# Mutations in a minibinder against a Roadblock/LC7 protein

## The starting design

The starting design was a 93-residue minibinder, modelled with its β-strands lying against helices of the target, a Roadblock/LC7 domain-containing protein from Streptomycetaceae. Every structure and outcome described here reflects how a structure prediction model saw the interface, and none was measured at the bench.

Target sequence: MDANSFTPEALGLLLANFVGLTNGVEDAVFASLDGLPLASTEADEEKRGHWAALTTSIFHTANRLGPLRGIDEPGRQVIVELGDDSLVMIMSAGEGLPPWHITAGTANVTGCVLGVATSSSADHGVVAFAAQQFVQSISQHLIVPARAKS

Starting binder sequence: MAEYAERIAEATDGKAVVLVYAEHEDGSEFLAFAYRDEETDTAAQIDIFRNEDGTLRVNIMPKGGPPHDAKTINEMVDFLEEELGLDLEAVRQ

The two are predicted to dock like this:
């Protein structure tokens, strides 16, 4: 079997397929809640870091809104409509604290967000549903560590 | 889970390729395929998660279509045959 173990490279392959299979999606990033890029379809190394940092900052800031409304649960999704009518959609990509390490410099990962950039013609509901299903499909890897290779 | 990978690869003439296989510390397993047929311009990602109790969760993400969930291999096969026009009888349980 010529498969990757579940690693940062494998997560990158899954993310790239999500982008390629989902109409209207142009780029995506997985980032730790601390702002580290875990996987990205962005080709520019410097932009990958910016995407990760901005995505997590927006998500954290948006989550401060719920308490103002008396809502204790974290926010589920943030949508940013850019000036050209394209969207950046940000959502939680795992609730648990994985005991494993997704290596982006060997740091422990305590939670993730998924950031998705769309075209202006994308159907927000379709993209949101596809992204949610993608996260649910891989969520066990974000919670239960892979077995170490011998 | 390797048996599903072999059967699917054979049934698709190698058009389904394993992207990821992981076995977790709790005994659960994850297997993801990429399927692609350039002649028909069809594609999908198929993720199979097996819980430690042996139950399955399958997510199918066809190109351009909505994702689909299945809970058994036969449900997965039914959807893939209908959606992608495949012959996956050898994969059924």

The binder's first strand ran beside the target's N-terminal region, with L19 and V20 resting on target L14 and nearby residues. At the end of that strand, binder E23, H24 and E25 met the target's C-terminal stretch from H141 to R147. The third and fourth strands faced target N17, F134, S137 and Q140, and the following loop reached target L21 and F129.

## E25D/A44Y

The variant E25D/A44Y underperformed the starting design in silico. Binder E25, in a loop, had lain against target P145 and R147 and formed backbone hydrogen bonds with them, while A44, in the third strand, only grazed target L21. The variant could not be placed reliably, so neither the shorter acid nor the added ring could be singled out as the cause.

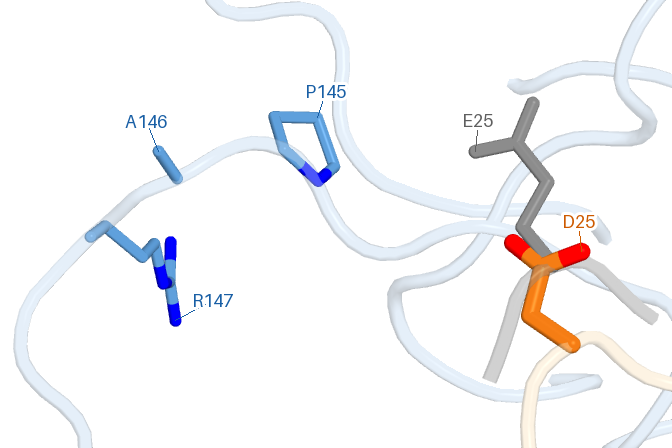
E25D beside target P145, A146 and R147, with the old side chain in gray, the new one in orange and the target's residues in blue. Throughout, dashed lines are the polar contacts of just the one model drawn; the description keeps to bonds found in a majority of the models.

## A22V/M61Q

A22V/M61Q came out ahead in the prediction and became the current lead. In the first strand, alanine had brushed target F6 and H141, and valine made similarly light contact with A3, N4, F6 and L142. In the fourth strand, methionine had rested on target F134, whereas glutamine lay against L21. Valine favors β-strands, which may have helped, although the two effects could not be separated. The gain came despite binder E23 losing its salt bridge and other contacts with target R147.

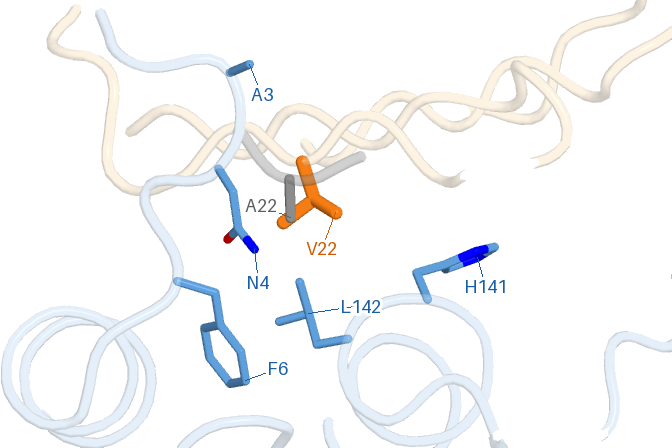
A22V among target A3, N4, F6, H141 and L142.

## Q45N/Q61F

With Q45N/Q61F, the design fell far behind the current lead in the prediction. Binder Q45, in the third strand, had been only just within reach of target L14, N17 and L21, and Q61 had rested on L21. One mutation shortened an amide side chain and the other replaced one with a rigid ring. No dependable binding arrangement emerged to show which mattered.

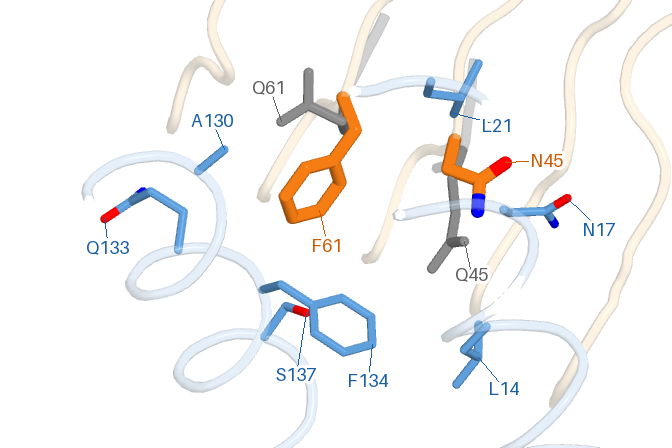
Q61F and Q45N, with target L14, N17, L21 and F134 among the residues drawn.

## F30L/Q45Y

F30L/Q45Y underperformed by a wide margin in silico. The ring of binder F30, in the second strand, had covered target H141 and L142. Leucine offered less surface there, while tyrosine added bulk where Q45 had skirted target L14, N17 and L21. Either could have spoiled the fit, but the modelled complex was too uncertain to say.

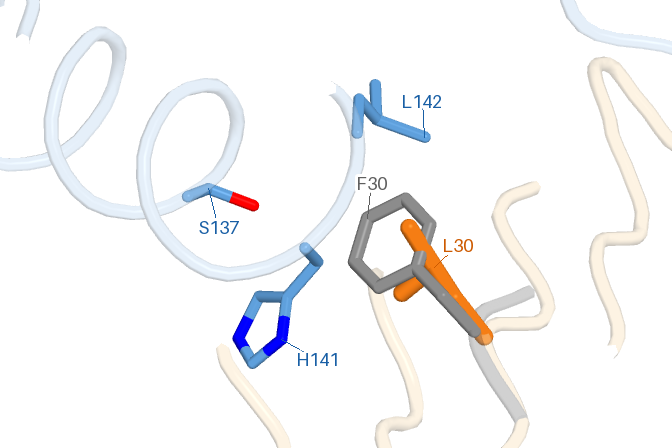
F30L laid onto the earlier design's pose, near target S137, H141 and L142.

## V22L/D69K

The prediction placed V22L/D69K behind the current lead. Leucine settled against target S5 and F6, where valine had made only glancing contacts. In the fifth strand, lysine hydrogen-bonded to target Q133 and Q136, whereas aspartate had scarcely reached Q133. These closer contacts did not explain the decline. The neighboring binder Y21 did lose its hold on target A3, so the longer leucine may have disturbed the first strand.

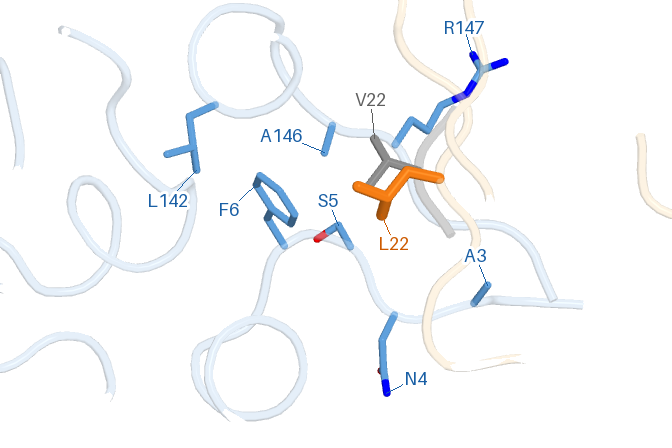
V22L with surrounding target residues including A3, S5, F6 and L142.

## V18F/Q45Y

V18F/Q45Y came out far behind in the prediction. Binder V18 had rested on target M1, and Q45 had lightly touched target L14, N17 and L21. Both became large aromatic residues, and the binder's placement was left unresolved. A second failure with Q45Y cast suspicion on that tyrosine, though it had been paired with another mutation each time.

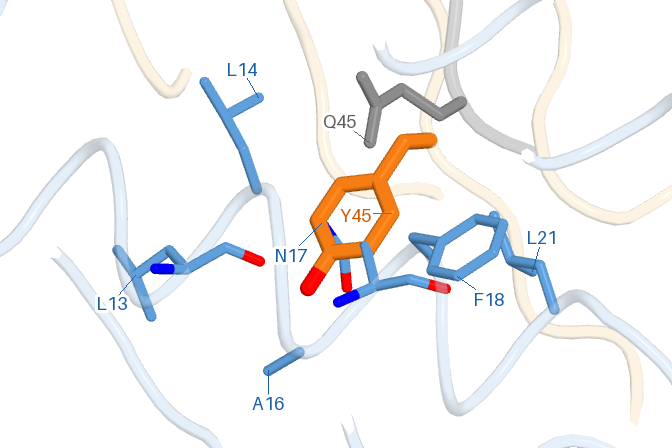
Q45Y laid onto the earlier design's pose, near target L14, N17, F18 and L21.

## Q61A/K63Y

In silico, Q61A/K63Y heavily underperformed the current lead. Binder Q61 and the loop residue K63 had both lain against target L21. Alanine hardly reached it, and tyrosine found no stable contact. The binder shifted, bringing its L19 onto target N17 but losing the backbone hydrogen bond from its G64 to target L21 and the contact of its P67 with target F129. The long, flexible side chains had probably helped seat this loop.

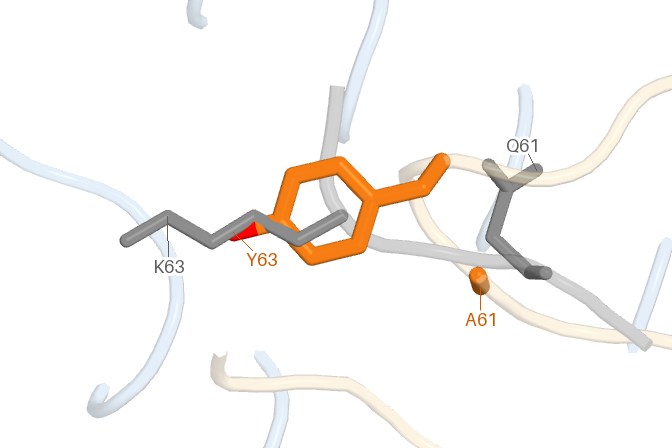
Q61A and K63Y, with the old binder laid onto the new pose and no target residue close enough to be drawn.

## V22E/Q93R

V22E/Q93R also underperformed in silico. Glutamate exchanged valine's light contacts for packing and a hydrogen bond with target H141, while the binder's last residue made no lasting contact as either glutamine or arginine. As with V22L, binder Y21 came away from target A3. A longer side chain at position 22 may again have unsettled the strand.

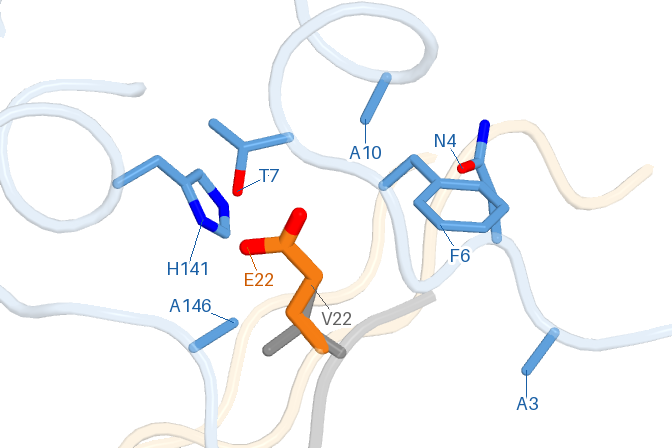
V22E near target A3, N4, F6 and H141.

## P62I/G65Q

P62I/G65Q outperformed the current lead in silico and replaced it. Position 62, in the fourth strand, only brushed target L21 before and after, and loop position 65 had no persistent contact in either form. The gains lay elsewhere: binder Q61 hydrogen-bonded to target T22, P66 met target F129, and V22 settled onto target L142. Proline and glycine have unusual backbone preferences, so replacing them may have reshaped the segment and better positioned its neighbors.

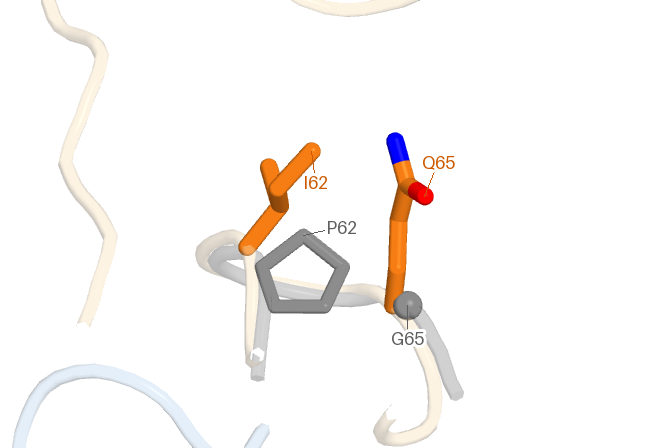
P62I and G65Q, with no target residue close enough to be drawn.

## V22I/Q45N

The variant V22I/Q45N finished far behind in the prediction. Isoleucine lay against target S5, F6 and H141 instead of valine's partner L142, and asparagine kept the hydrogen bond that Q45 had made to target N17. The first strand rearranged: binder L19 moved from target L14 to N17, V20 from F6 to A10, and the backbone of Y21 paired with N4 instead of S5. Weaker cover of target F6 and L14 by L19 and V20 may have contributed.

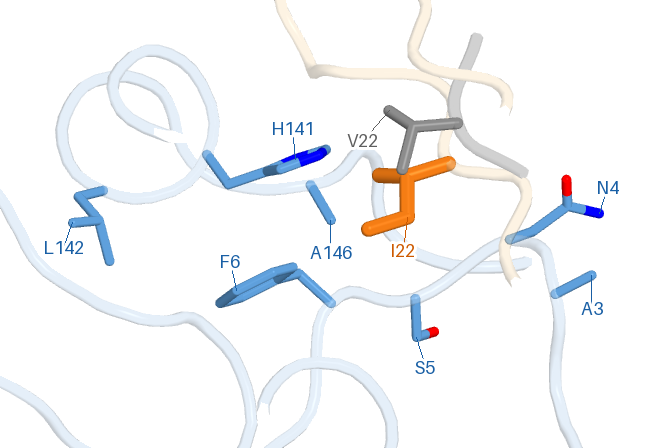
V22I among target S5, F6, H141 and L142.

## R57Y/N59D

R57Y/N59D substantially underperformed in silico. In the fourth strand, binder R57 had hydrogen-bonded to target Q140, and tyrosine gave this up to rest on H141. Position 59 stayed marginal, grazing target Q133 as asparagine and S137 as aspartate. Binder V20 and Y21 also lost contacts with target F6, A3 and S5. The lost polar link or the more negative charge could have been responsible.

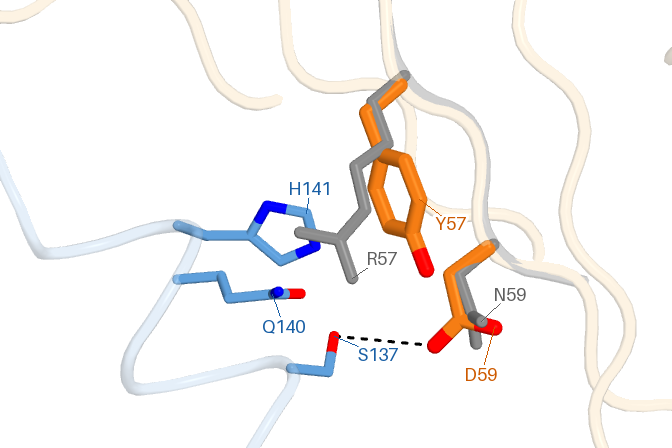
R57Y and N59D near target S137, Q140 and H141, with the old binder laid onto the new pose.

## V22I/H24N

V22I/H24N trailed far behind the current lead in the prediction. Isoleucine kept valine's contact with target L142 and added F6. Binder H24 had both rested on target H141 and hydrogen-bonded to its backbone, but the smaller asparagine made no sustained contact. Losing this anchor was a plausible cause, although V22I had now appeared in two poor variants, each of which moved the backbone pairing of binder Y21 from target S5 to N4.

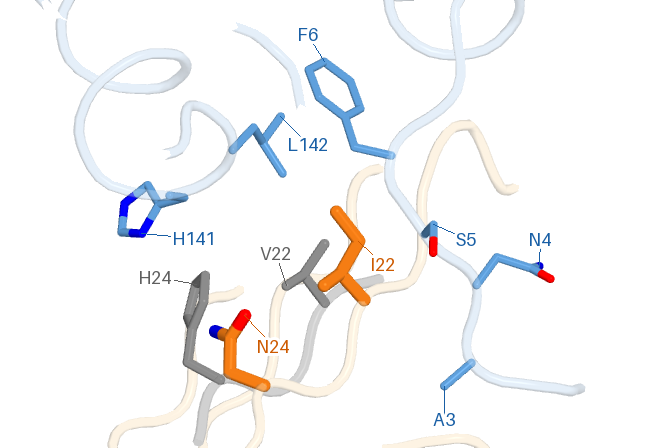
V22I and H24N, with target N4, S5, F6, H141 and L142.

## F30W/D47M

F30W/D47M came out ahead in the prediction and was carried forward as the current lead. Binder F30 had touched target S137, H141 and L142. The larger tryptophan spanned F6, L14, I138 and H141 and also hydrogen-bonded to H141. In the third strand, methionine traded aspartate's hydrogen bond with target S137 for packing against F134, S137 and I138.

Together they appeared to fill a largely hydrophobic patch between the target's helices, where a charged aspartate would be costly to bury. Binder V22 lost its packing on target L142, but Q45 gained a hydrogen bond to the backbone of target L14, and H24 now bonded to the side chain of target H141.

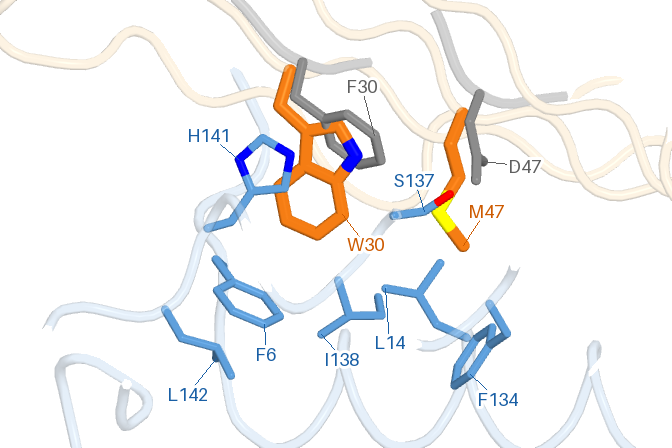
F30W and D47M against target F6, L14, F134, S137, I138 and H141.

## A43W/Q45L

A43W/Q45L drew roughly level with the current lead in silico and was not kept. Binder A43, in the third strand, had only skimmed target L21, whereas tryptophan covered G20 and L21 and hydrogen-bonded to N17. Leucine gave up glutamine's packing and hydrogen bonds with target L14 and N17 to rest on F134. The tryptophan may have compensated by taking over the bond to N17.

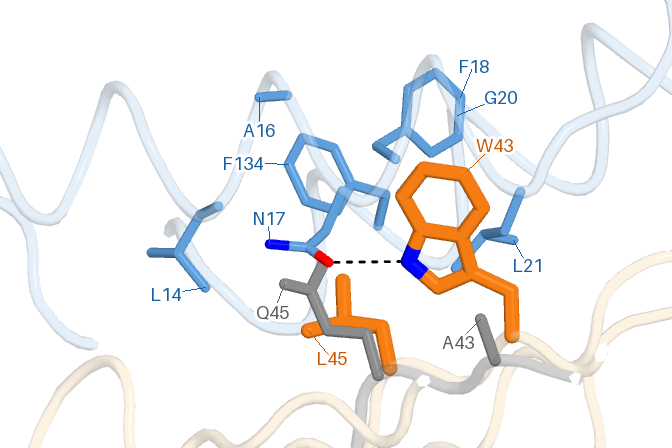
Q45L and A43W near target L14, N17, G20, L21 and F134.

## A5G/R57Q

The prediction hardly distinguished A5G/R57Q from the current lead, which was retained. Position 5, in the binder's first helix, had no consistent target contact as alanine or glycine. Glutamine preserved arginine's hydrogen bond to target Q140, suggesting that position 57 depended more on polar bonding than on positive charge.

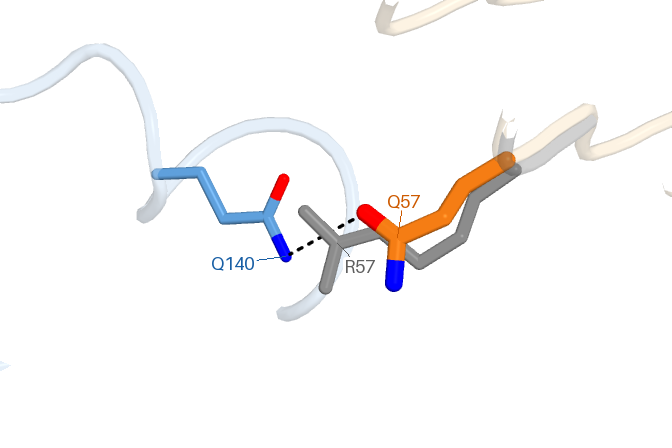
R57Q beside target Q140.

## Q45F/K63R

Q45F/K63R markedly underperformed in silico. Arginine rested on target L21 as lysine had. Phenylalanine lay against target L14, N17 and L21, but could not reproduce glutamine's hydrogen bonds to N17 and the L14 backbone. Binder L19 also lost target L13 and L14, and M47 lost target F134. The ring may have crowded these neighbors, though its effect was not isolated.

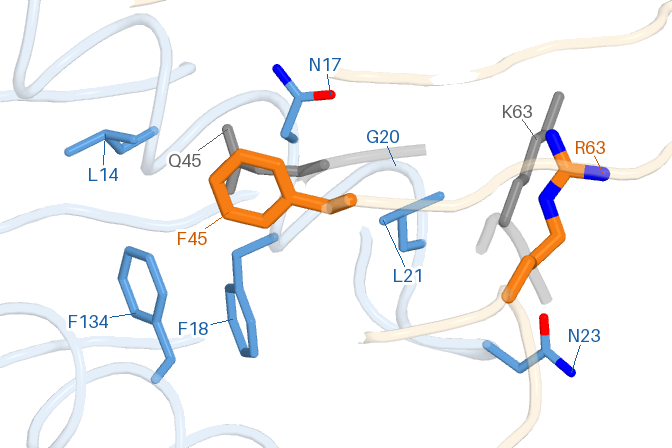
Q45F and K63R near target L14, N17, L21 and F134.

## The final design

The best design combined A22V/M61Q, P62I/G65Q and F30W/D47M. It far outperformed the starting design in silico, and its interface was predicted with confidence.

Final binder sequence: MAEYAERIAEATDGKAVVLVYVEHEDGSEWLAFAYRDEETDTAAQIMIFRNEDGTLRVNIQIKGQPPHDAKTINEMVDFLEEELGLDLEAVRQ

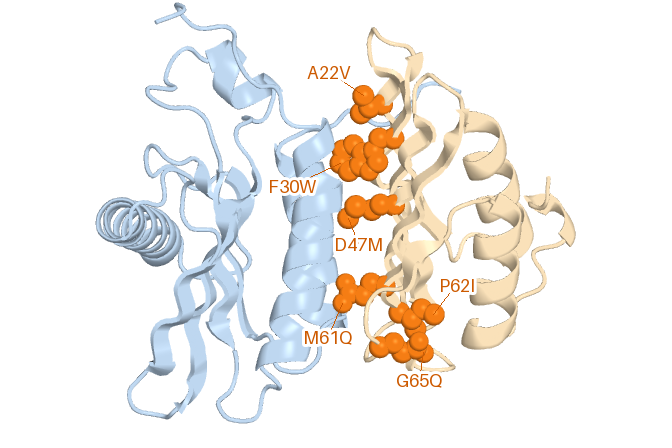
The whole final complex, with the target in pale blue, the binder in pale orange and the side chains that differ from the start as orange spheres.

## What the target wants from a binder

The predictions favored large hydrophobic side chains over target F6, L14, F134 and I138, supplied by binder W30 and M47 with support from L19 and V20. Around this center they favored hydrogen-bonding residues: binder H24 at target H141, Q45 at N17, Q61 at T22, and arginine or glutamine at position 57 facing Q140. Binder Q61, K63 and G64 held target L21, while P66 and P67 covered F129. Isoleucine and glutamine at positions 62 and 65 seemed to help this region indirectly.

Because mutations came in pairs, the cautions remain inferences. The predictions disfavored variants with anything larger than valine at position 22, an aromatic ring or asparagine at 45, asparagine at 24, leucine at 30, alanine or phenylalanine at 61, or tyrosine at 57 or 63. They favored bulk in the hydrophobic center, provided the first strand and the loop beside target L21 stayed seated.